A phenylalanine on a short helical stretch, ringed by aliphatic side chains with lysines and arginines beyond them, marked the binding site on a bacterial transcriptional regulator, the AbiEi antitoxin of a type IV toxin-antitoxin system.

Target sequence: MKRGEPFPITGFYALGTRTSVQKAISRLTQEGKVVRLRKGFYVRPKPLASLPSIKTTASAEQMAKAWAKRYGYKLVSQGQEAAYHLGFQTQTPMKKVFWSNGASTNFKIGNQVVEVRHVSNKKLLWKAKPEGIMLRAMLVTPPEAVDSSSLKKAIQRLSLTPAQTKEIAEKLSALSILSSWRNNLQKLKEIA

Starting sequence of the 64-residue minibinder: DLEAELRATRARVRELRAMIREVKRMLKASKGMSGRLRRAYRQRILELKILLQEVILYGPLEDQ

Structure prediction before any mutation:
């Protein structure tokens, strides 16, 4: 169910000229029929969310995802979040950060702030797939902090089969950016 | 309740389509009147079409 999804103004340019669409959306905003989140991005208010103190129709995270979808950017959770989810570190990240190949920016709704940080495309490989999650966790974790027990935990948390584990270890071993992880990746292949 | 939400969304689509038809009727009936009035009707039709397209693309109806 896609209620409250943010939408870009550019999705309506087939309905009229750019100027007329901009004027129309501005008037709809003044009437309260849509809510402006930032320049060029809007959301339909929910009936209950029309209360002045409650604007819960979209989150800053949803806005970042809509931005990435509209412009064709990759968007993944930062490596610290991946490391936490795999058990490579125990501290929950304090704020939400995405890595992207789009320009760095922030999305704010009330007190919610989501940071988007531009990173090299090598850090975005495989997006949200298990090999991508493992890559990003390794990029922010010293290899000496992770032993065989930690590798087994990561396999379990990603629900990987032995064949998947071997395949992922092979893919990661081919990356020069992970050269410091060579011994741990060999252990990962052997666990499989 | 998903069923109630679908009913409300379908009713909203019907309402928006009816409003568009009505303003189009007013625009047609305004031939020979001021250009400012006719531009206002065209602007309102565009506003209603934006609302309709948003409900269709981002609402709970199937094929989205």
């Amino acid at each position: 169910m896609k209620r409250g999804e943010p939408f870009p103004i550019t999705g309506f340019y087939a309905l009229g000229t750019r100027t007329s669409v901009q004027k129309a959306i501005s008037r709809l905003t003044q009437e309260g029929k849509v809510v402006r989140l930032r320049k060029g991005f809007y959301v339909r208010p929910k009936p209950l969310a029309s209360l002045p103190s409650i604007k819960t129709t979209a989150s800053a995270e949803q806005m970042a995802k809509a931005w990435a979808k509209r412009y064709g950017y990759k968007l993944v959770s930062q490596g610290q979040e991946a490391a936490y989810h795999l058990g490579f570190q125990t501290q929950t990240p304090m704020k939400k950060v995405f890595w992207s190949n789009g320009a760095s920016t922030n999305f704010k709704i009330g007190n919610q702030v989501v940071e988007v940080r531009h990173v090299s495309n090598k850090k975005l490989l495989w997006k949200a797939k298990p090999e991508g999650i493992m890559l990003r966790a390794m990029l922010v974790t010293p290899p000496e902090a992770v032993d065989s027990s930690s590798l087994k935990k990561a396999i379990q948390r990603l629900s990987l089969t032995p064949a998947q584990t071997k395949e992922i270890a092979e893919k990661l071993s081919a990356l020069s950016i992970l050269s410091s992880w060579r011994n741990n990746l060999q252990k990962l292949k052997e666990i499989a | 309740d998903l069923e109630a939400e679908l009913r409300a969304t379908r009713a909203r689509v019907r309402e928006l389509r009816a409003m568009i038809r009505e303003v189009k009727r007013m625009l047609k009936a305004s031939k020979g009147m001021s250009g400012r009035l006719r531009r206002a009707y065209r602007q309102r039709i565009l506003e209603l079409k934006i609302l309709l397209q948003e409900v269709i693309l981002y609402g709970p109806l199937e094929d989205q």

All structures and effects on binding were computed predictions, not measurements.

The binder laid its second helix across that phenylalanine, Phe12, while its first helix reached the target's N-terminus. Each trial mutated the parent sequence, meaning the best design so far, and was compared with it.

## Trial 1: E54V

E54V, in the binder's second helix, gave a large predicted gain. The glutamate had lain against target Phe7 and Phe12 and formed a salt bridge with target Arg44. Valine gave up the bridge, still touched all three residues and added target Val34. A compact nonpolar side chain probably suited these aromatic rings better than a carboxylate, which is costly to strip of water. The binder also shifted, bringing its Ile50 onto target Val21 and its Leu57 into a backbone hydrogen bond with target Lys2. The mutation was carried forward.

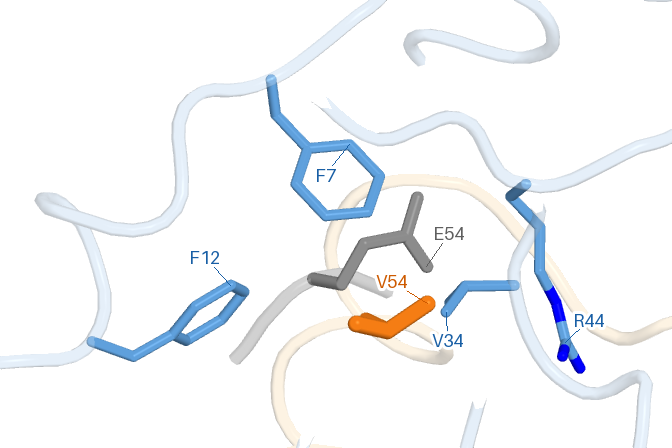
E54V is shown with the old side chain in gray, the new one in orange, and target Phe7, Phe12, Val34 and Arg44 in blue. These views use one predicted model apiece and draw its polar contacts as dashes; only those that persist from model to model count as bonds in the text.

## Trial 2: Q53H + Y58L

A predicted loss followed Q53H + Y58L, and the pair was dropped. Histidine kept the glutamine's contact with target Phe12 and added Leu15. Tyrosine had spanned target Lys2, Phe7 and Arg44, whereas leucine rested only on Phe7, and the backbone bond to Lys2 moved from binder position 57 to 58. Losing the broad ring may have been the cost, but neither mutation was tested alone.

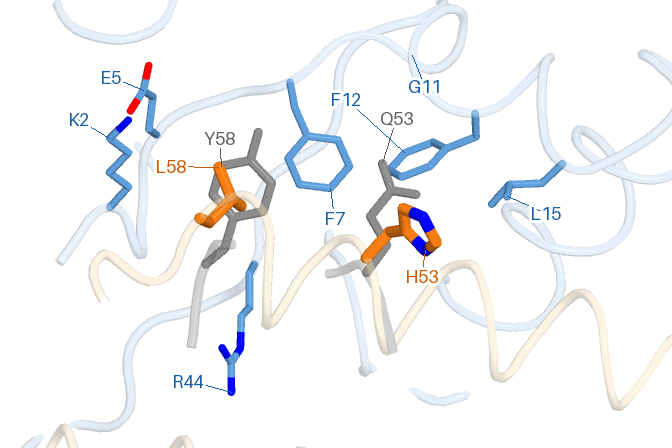
Q53H + Y58L is shown with target residues including Lys2, Phe7, Phe12, Leu15 and Arg44.

## Trial 3: L46K

L46K, also in the second helix, produced a large predicted loss. Leucine had nestled among target Leu15, Ser20, Val21 and Ala24. Lysine retained only Ser20, to which it hydrogen-bonded. That bond apparently could not repay the loss of a mostly nonpolar fit, and leucine stayed.

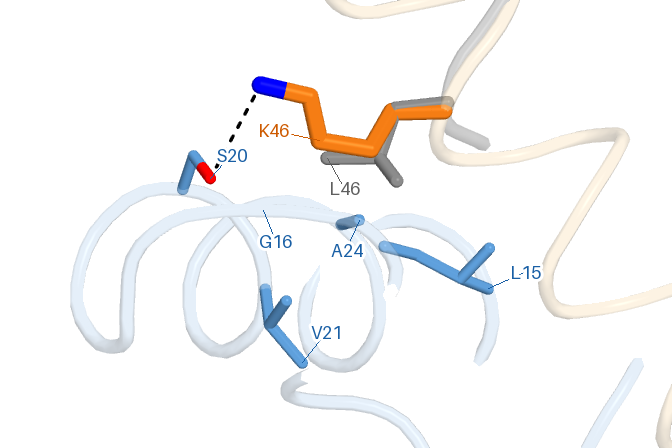
L46K appears beside target Leu15, Gly16, Ser20, Val21 and Ala24.

## Trial 4: L51E + L57N

L51E + L57N brought a predicted gain and became the parent sequence. Glu51 lay against target Leu28 and Lys33, as leucine had. Asn57 lost the backbone bond to target Lys2 and had no lasting partner, while binder Val55 reached target Arg44. An acid near Lys33 may have been favorable, but the contacts did not clearly explain the gain or assign it to either mutation.

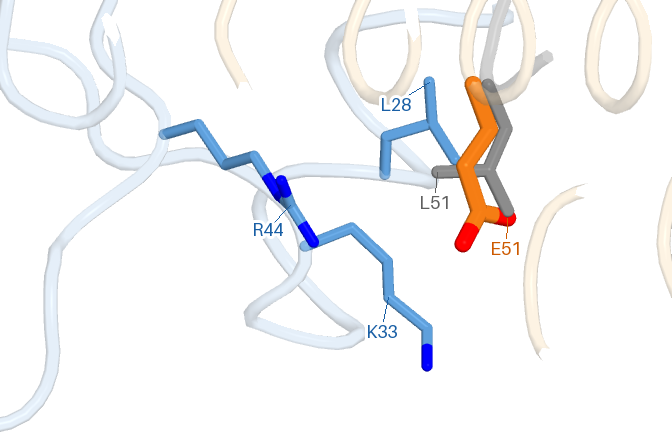
L51E is drawn with target Leu28, Lys33 and Arg44.

## Trial 5: L46P

With L46P, the predicted loss was large. Proline only grazed target Leu15, Ser20 and Ala24 and missed Val21, and binder Val54 parted from target Phe7. Besides having a shorter reach, proline lacks the backbone amide hydrogen that a helix uses, so it may also have strained the binding helix. It was discarded.

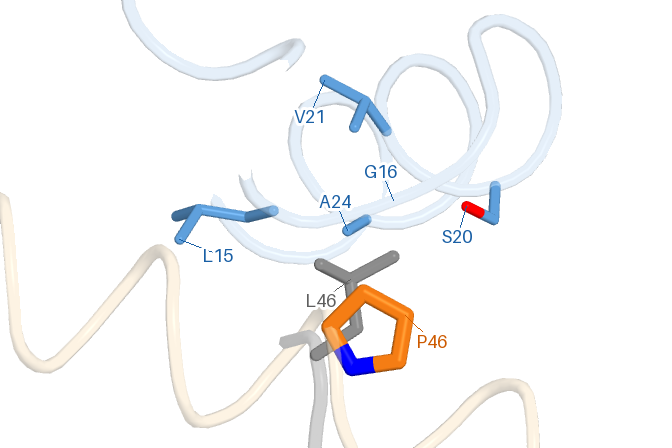
L46P is shown among target Leu15, Gly16, Ser20, Val21 and Ala24.

## Trial 6: T9E + Q53W

T9E + Q53W left predicted binding about the same and was not kept. In the first helix, Glu9 formed a salt bridge with target Arg44, which threonine had scarcely reached. Trp53 stayed on target Phe12 but lacked the glutamine's hydrogen bond to the backbone of target Gly11. The effects may have cancelled, or each may have been small.

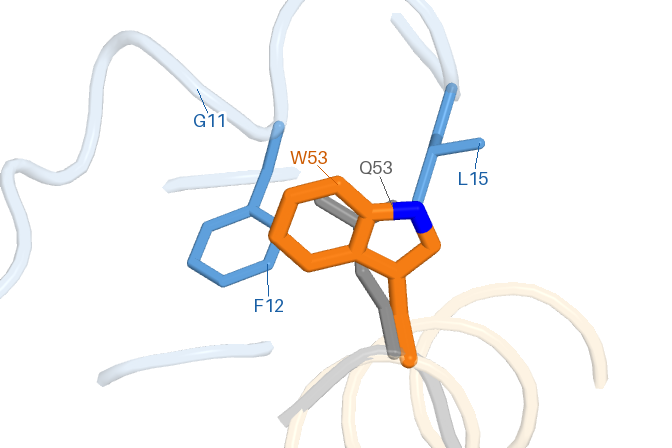
Q53W appears with target Gly11, Phe12 and Leu15.

## Trial 7: A11K

The prediction was essentially unmoved by A11K. Neither alanine nor lysine at this first-helix position made a persistent contact with the target, which probably explained the indifference. The parent sequence stood.

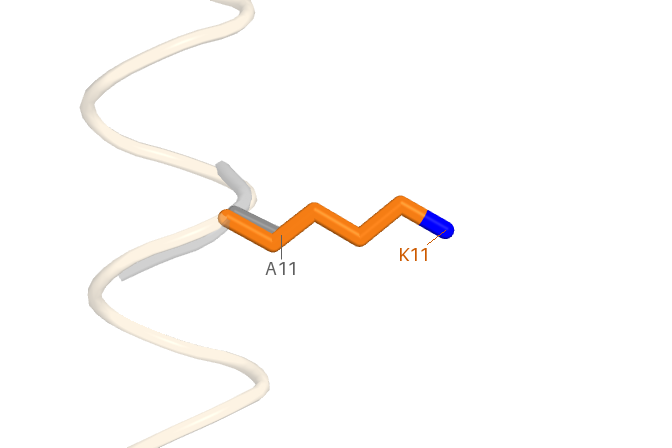
A11K is shown with no target residue near enough to draw.

## Trial 8: E47Y

E47Y led to a predicted loss and was set aside. Glutamate had touched target Ala24 and paired with the charge of target Arg27. Tyrosine lay along target Arg27, Leu28 and Glu31 and hydrogen-bonded to the last. These new contacts seemed to be worth less than an acid that fitted beside Ala24 and Arg27.

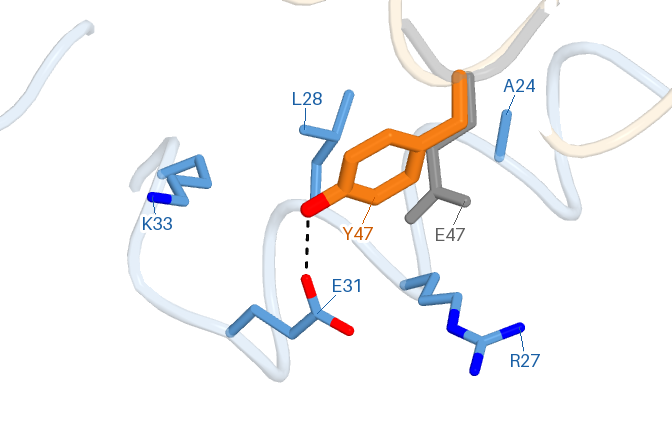
E47Y is drawn against target Ala24, Arg27, Leu28, Glu31 and Lys33.

## Trial 9: M33K

M33K made no appreciable predicted difference and was not retained. The position lay in a loop of the binder, where neither side chain engaged the target steadily, so the added charge presumably had little to act on.

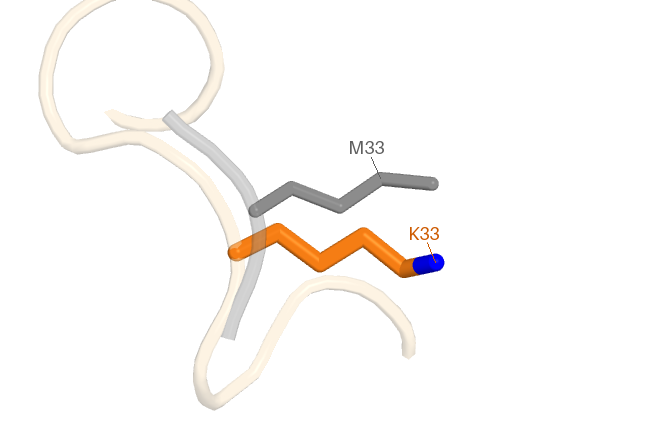
M33K appears without target residues, none being close enough to draw.

## Trial 10: E62A

E62A, in the binder's C-terminal tail, yielded a predicted gain. Glutamate had formed a salt bridge with target Lys2; alanine lost it but touched both Met1 and Lys2. Binder Asn57 also reached target Met1, and binder Tyr58 gained a contact with target Glu5 and a backbone hydrogen bond with target Gly4. The smaller residue may have let this end of the binder settle against the target's N-terminal loop. The mutation joined the parent sequence.

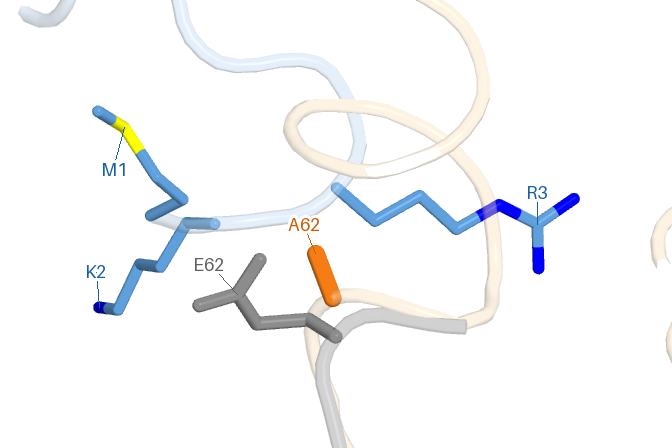
E62A is shown beside target Met1, Lys2 and Arg3.

## Trial 11: E47D + V54M

The result of E47D + V54M was a predicted loss, so neither was kept. Aspartate formed a salt bridge with target Arg27 but no longer lay against it as glutamate had. Methionine retained target Phe7, Phe12 and Val34 while losing valine's contact with target Arg44. Either the shorter acid or the longer hydrophobic chain could have fitted less well.

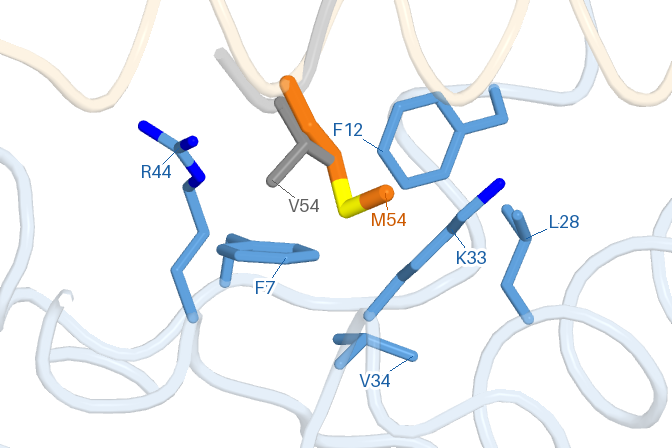
V54M is drawn with target residues including Phe7, Phe12, Val34 and Arg44.

## Trial 12: L46H

L46H caused a large predicted loss and was rejected. Histidine touched target Gly16 and hydrogen-bonded to Ser20, but gave up leucine's contacts with Leu15, Val21 and Ala24. As with lysine, a polar bond at the rim appeared to be a poor exchange for nonpolar packing.

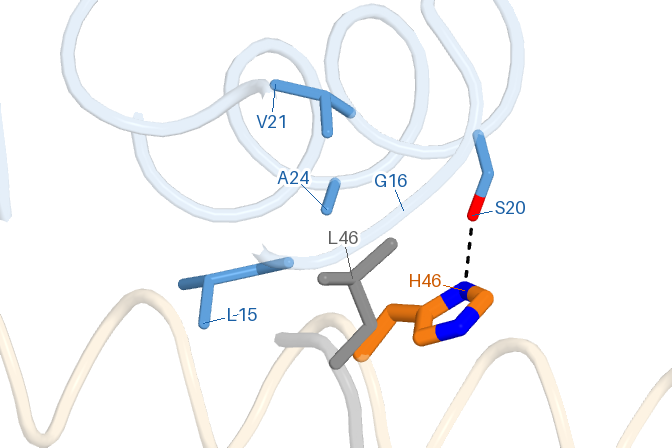
L46H appears among target Leu15, Gly16, Ser20, Val21 and Ala24.

## Trial 13: L46A

For L46A, the outcome was a large predicted loss. Alanine merely brushed target Leu15 and Ser20 and fell short of Val21 and Ala24. Because alanine is uncharged and favors helices, this result suggested that leucine's nonpolar bulk mattered in itself. The parent sequence was unchanged.

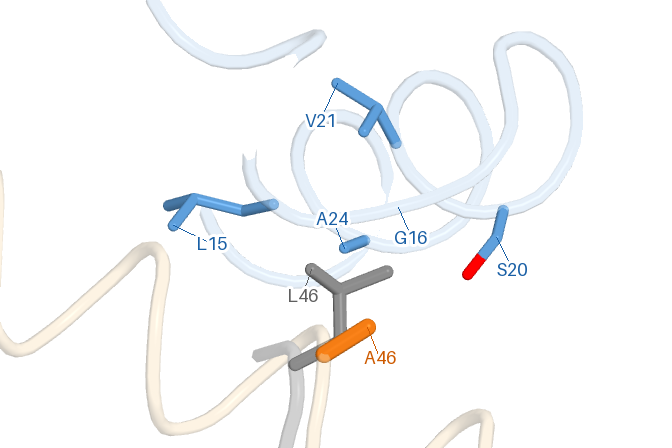
L46A is shown facing target Leu15, Gly16, Ser20, Val21 and Ala24.

## Trial 14: L46E

L46E incurred a large predicted loss and was dropped. Glutamate touched target Leu15 and Ser20 and hydrogen-bonded to Ser20 and the Gly16 backbone, but lost Val21 and Ala24. Even with those bonds, a charged group seemed unable to replace leucine on this surface.

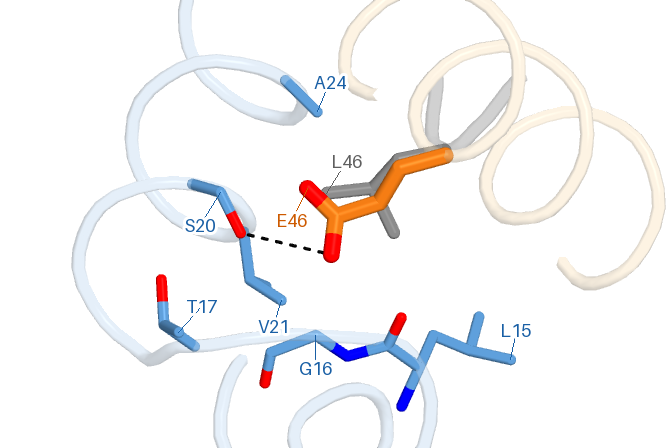
L46E is drawn with target Leu15, Gly16, Thr17, Ser20, Val21 and Ala24.

## Trial 15: Q43I

Q43I, earlier in the second helix, resulted in a predicted loss. Glutamine had touched target Lys23 and hydrogen-bonded to the backbone of target Ser20. Isoleucine contacted both residues but had no polar group for that bond, the likely cause of the decline. Glutamine was retained.

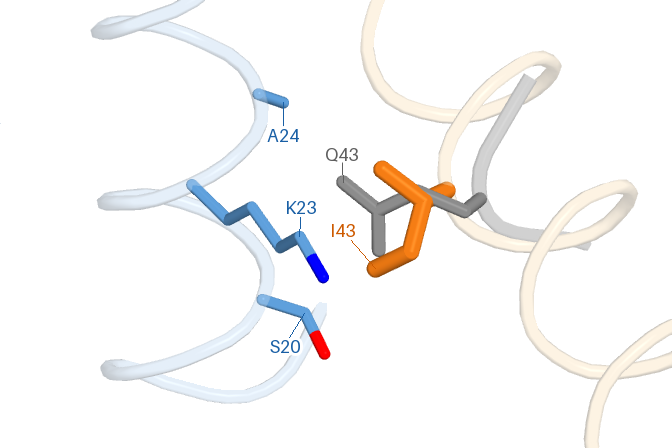
Q43I appears next to target Ser20, Lys23 and Ala24.

## Trial 16: E51M + V54L

E51M + V54L gave a predicted loss and was not adopted. Methionine kept target Lys33 but lost Leu28, while leucine kept target Phe7, Phe12 and Arg44 but lost Val34. Binder Ile50 also left target Val21. Together with trial 11, this hinted that valine fitted position 54 better than larger hydrophobic residues, although a second mutation clouded both comparisons.

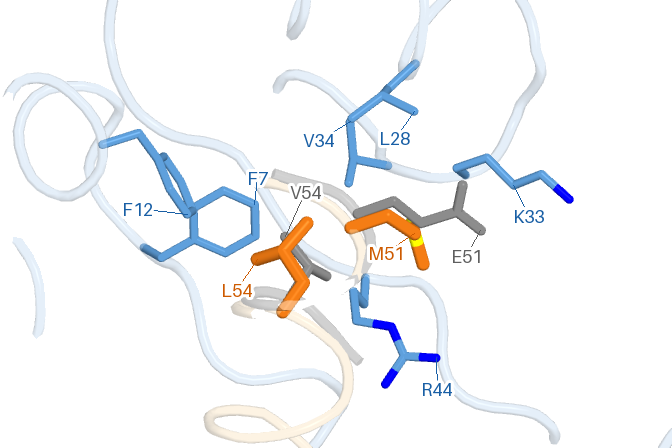
E51M + V54L is shown with target Phe7, Phe12, Leu28, Lys33, Val34 and Arg44.

## Trial 17: I50V

I50V shortened a side chain by one carbon, at a predicted loss. Valine still met target Phe12 and Leu28 but no longer reached Val21, and contacts with the target's N-terminal loop thinned. Isoleucine's extra length probably helped it span this patch, and it remained.

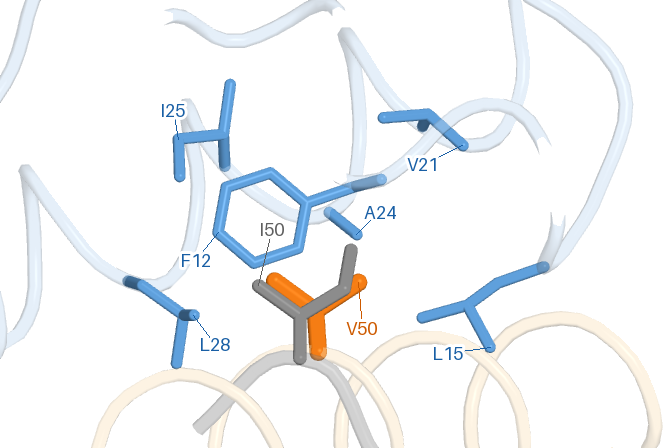
I50V is drawn among target Phe12, Leu15, Val21, Ala24, Ile25 and Leu28.

## The design and its site

The best design overall carried L51E + E54V + L57N + E62A. It showed a large predicted gain over the start, with a confidently modelled interface.

Final sequence: DLEAELRATRARVRELRAMIREVKRMLKASKGMSGRLRRAYRQRILELKIELQVVINYGPLADQ

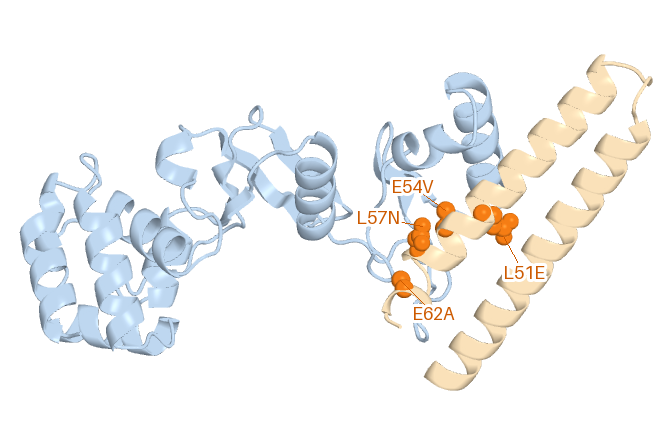
The whole final complex is shown with the target in pale blue, the binder in pale orange, and side chains that differ from the start as orange spheres.

The predictions favored a helix presenting a stripe of closely sized nonpolar side chains. Binder Leu46 covered target Leu15, Val21 and Ala24, and every replacement tried brought a large predicted loss. Binder Ile50 spanned target Phe12, Val21 and Leu28, and the compact Val54 met target Phe7, Phe12 and Val34.

Along the edges, the favored binder had glutamines at 43 and 53 bonding to the target backbone and a glutamate at 47 beside target Arg27. Its Glu51 lay by target Lys33, while its Tyr58 and a small residue at 62 met the target's N-terminal loop. The evidence at 51, 53, 57 and 58 came only from paired mutations, and positions 11 and 33 tolerated lysine without benefit.

The predictions argued against polar, small or helix-breaking residues at 46, a shorter chain at 50, an acid at 54, tyrosine at 47 and isoleucine at 43. They favored preserving the nonpolar fit at the center of the site over trading it for a hydrogen bond or salt bridge.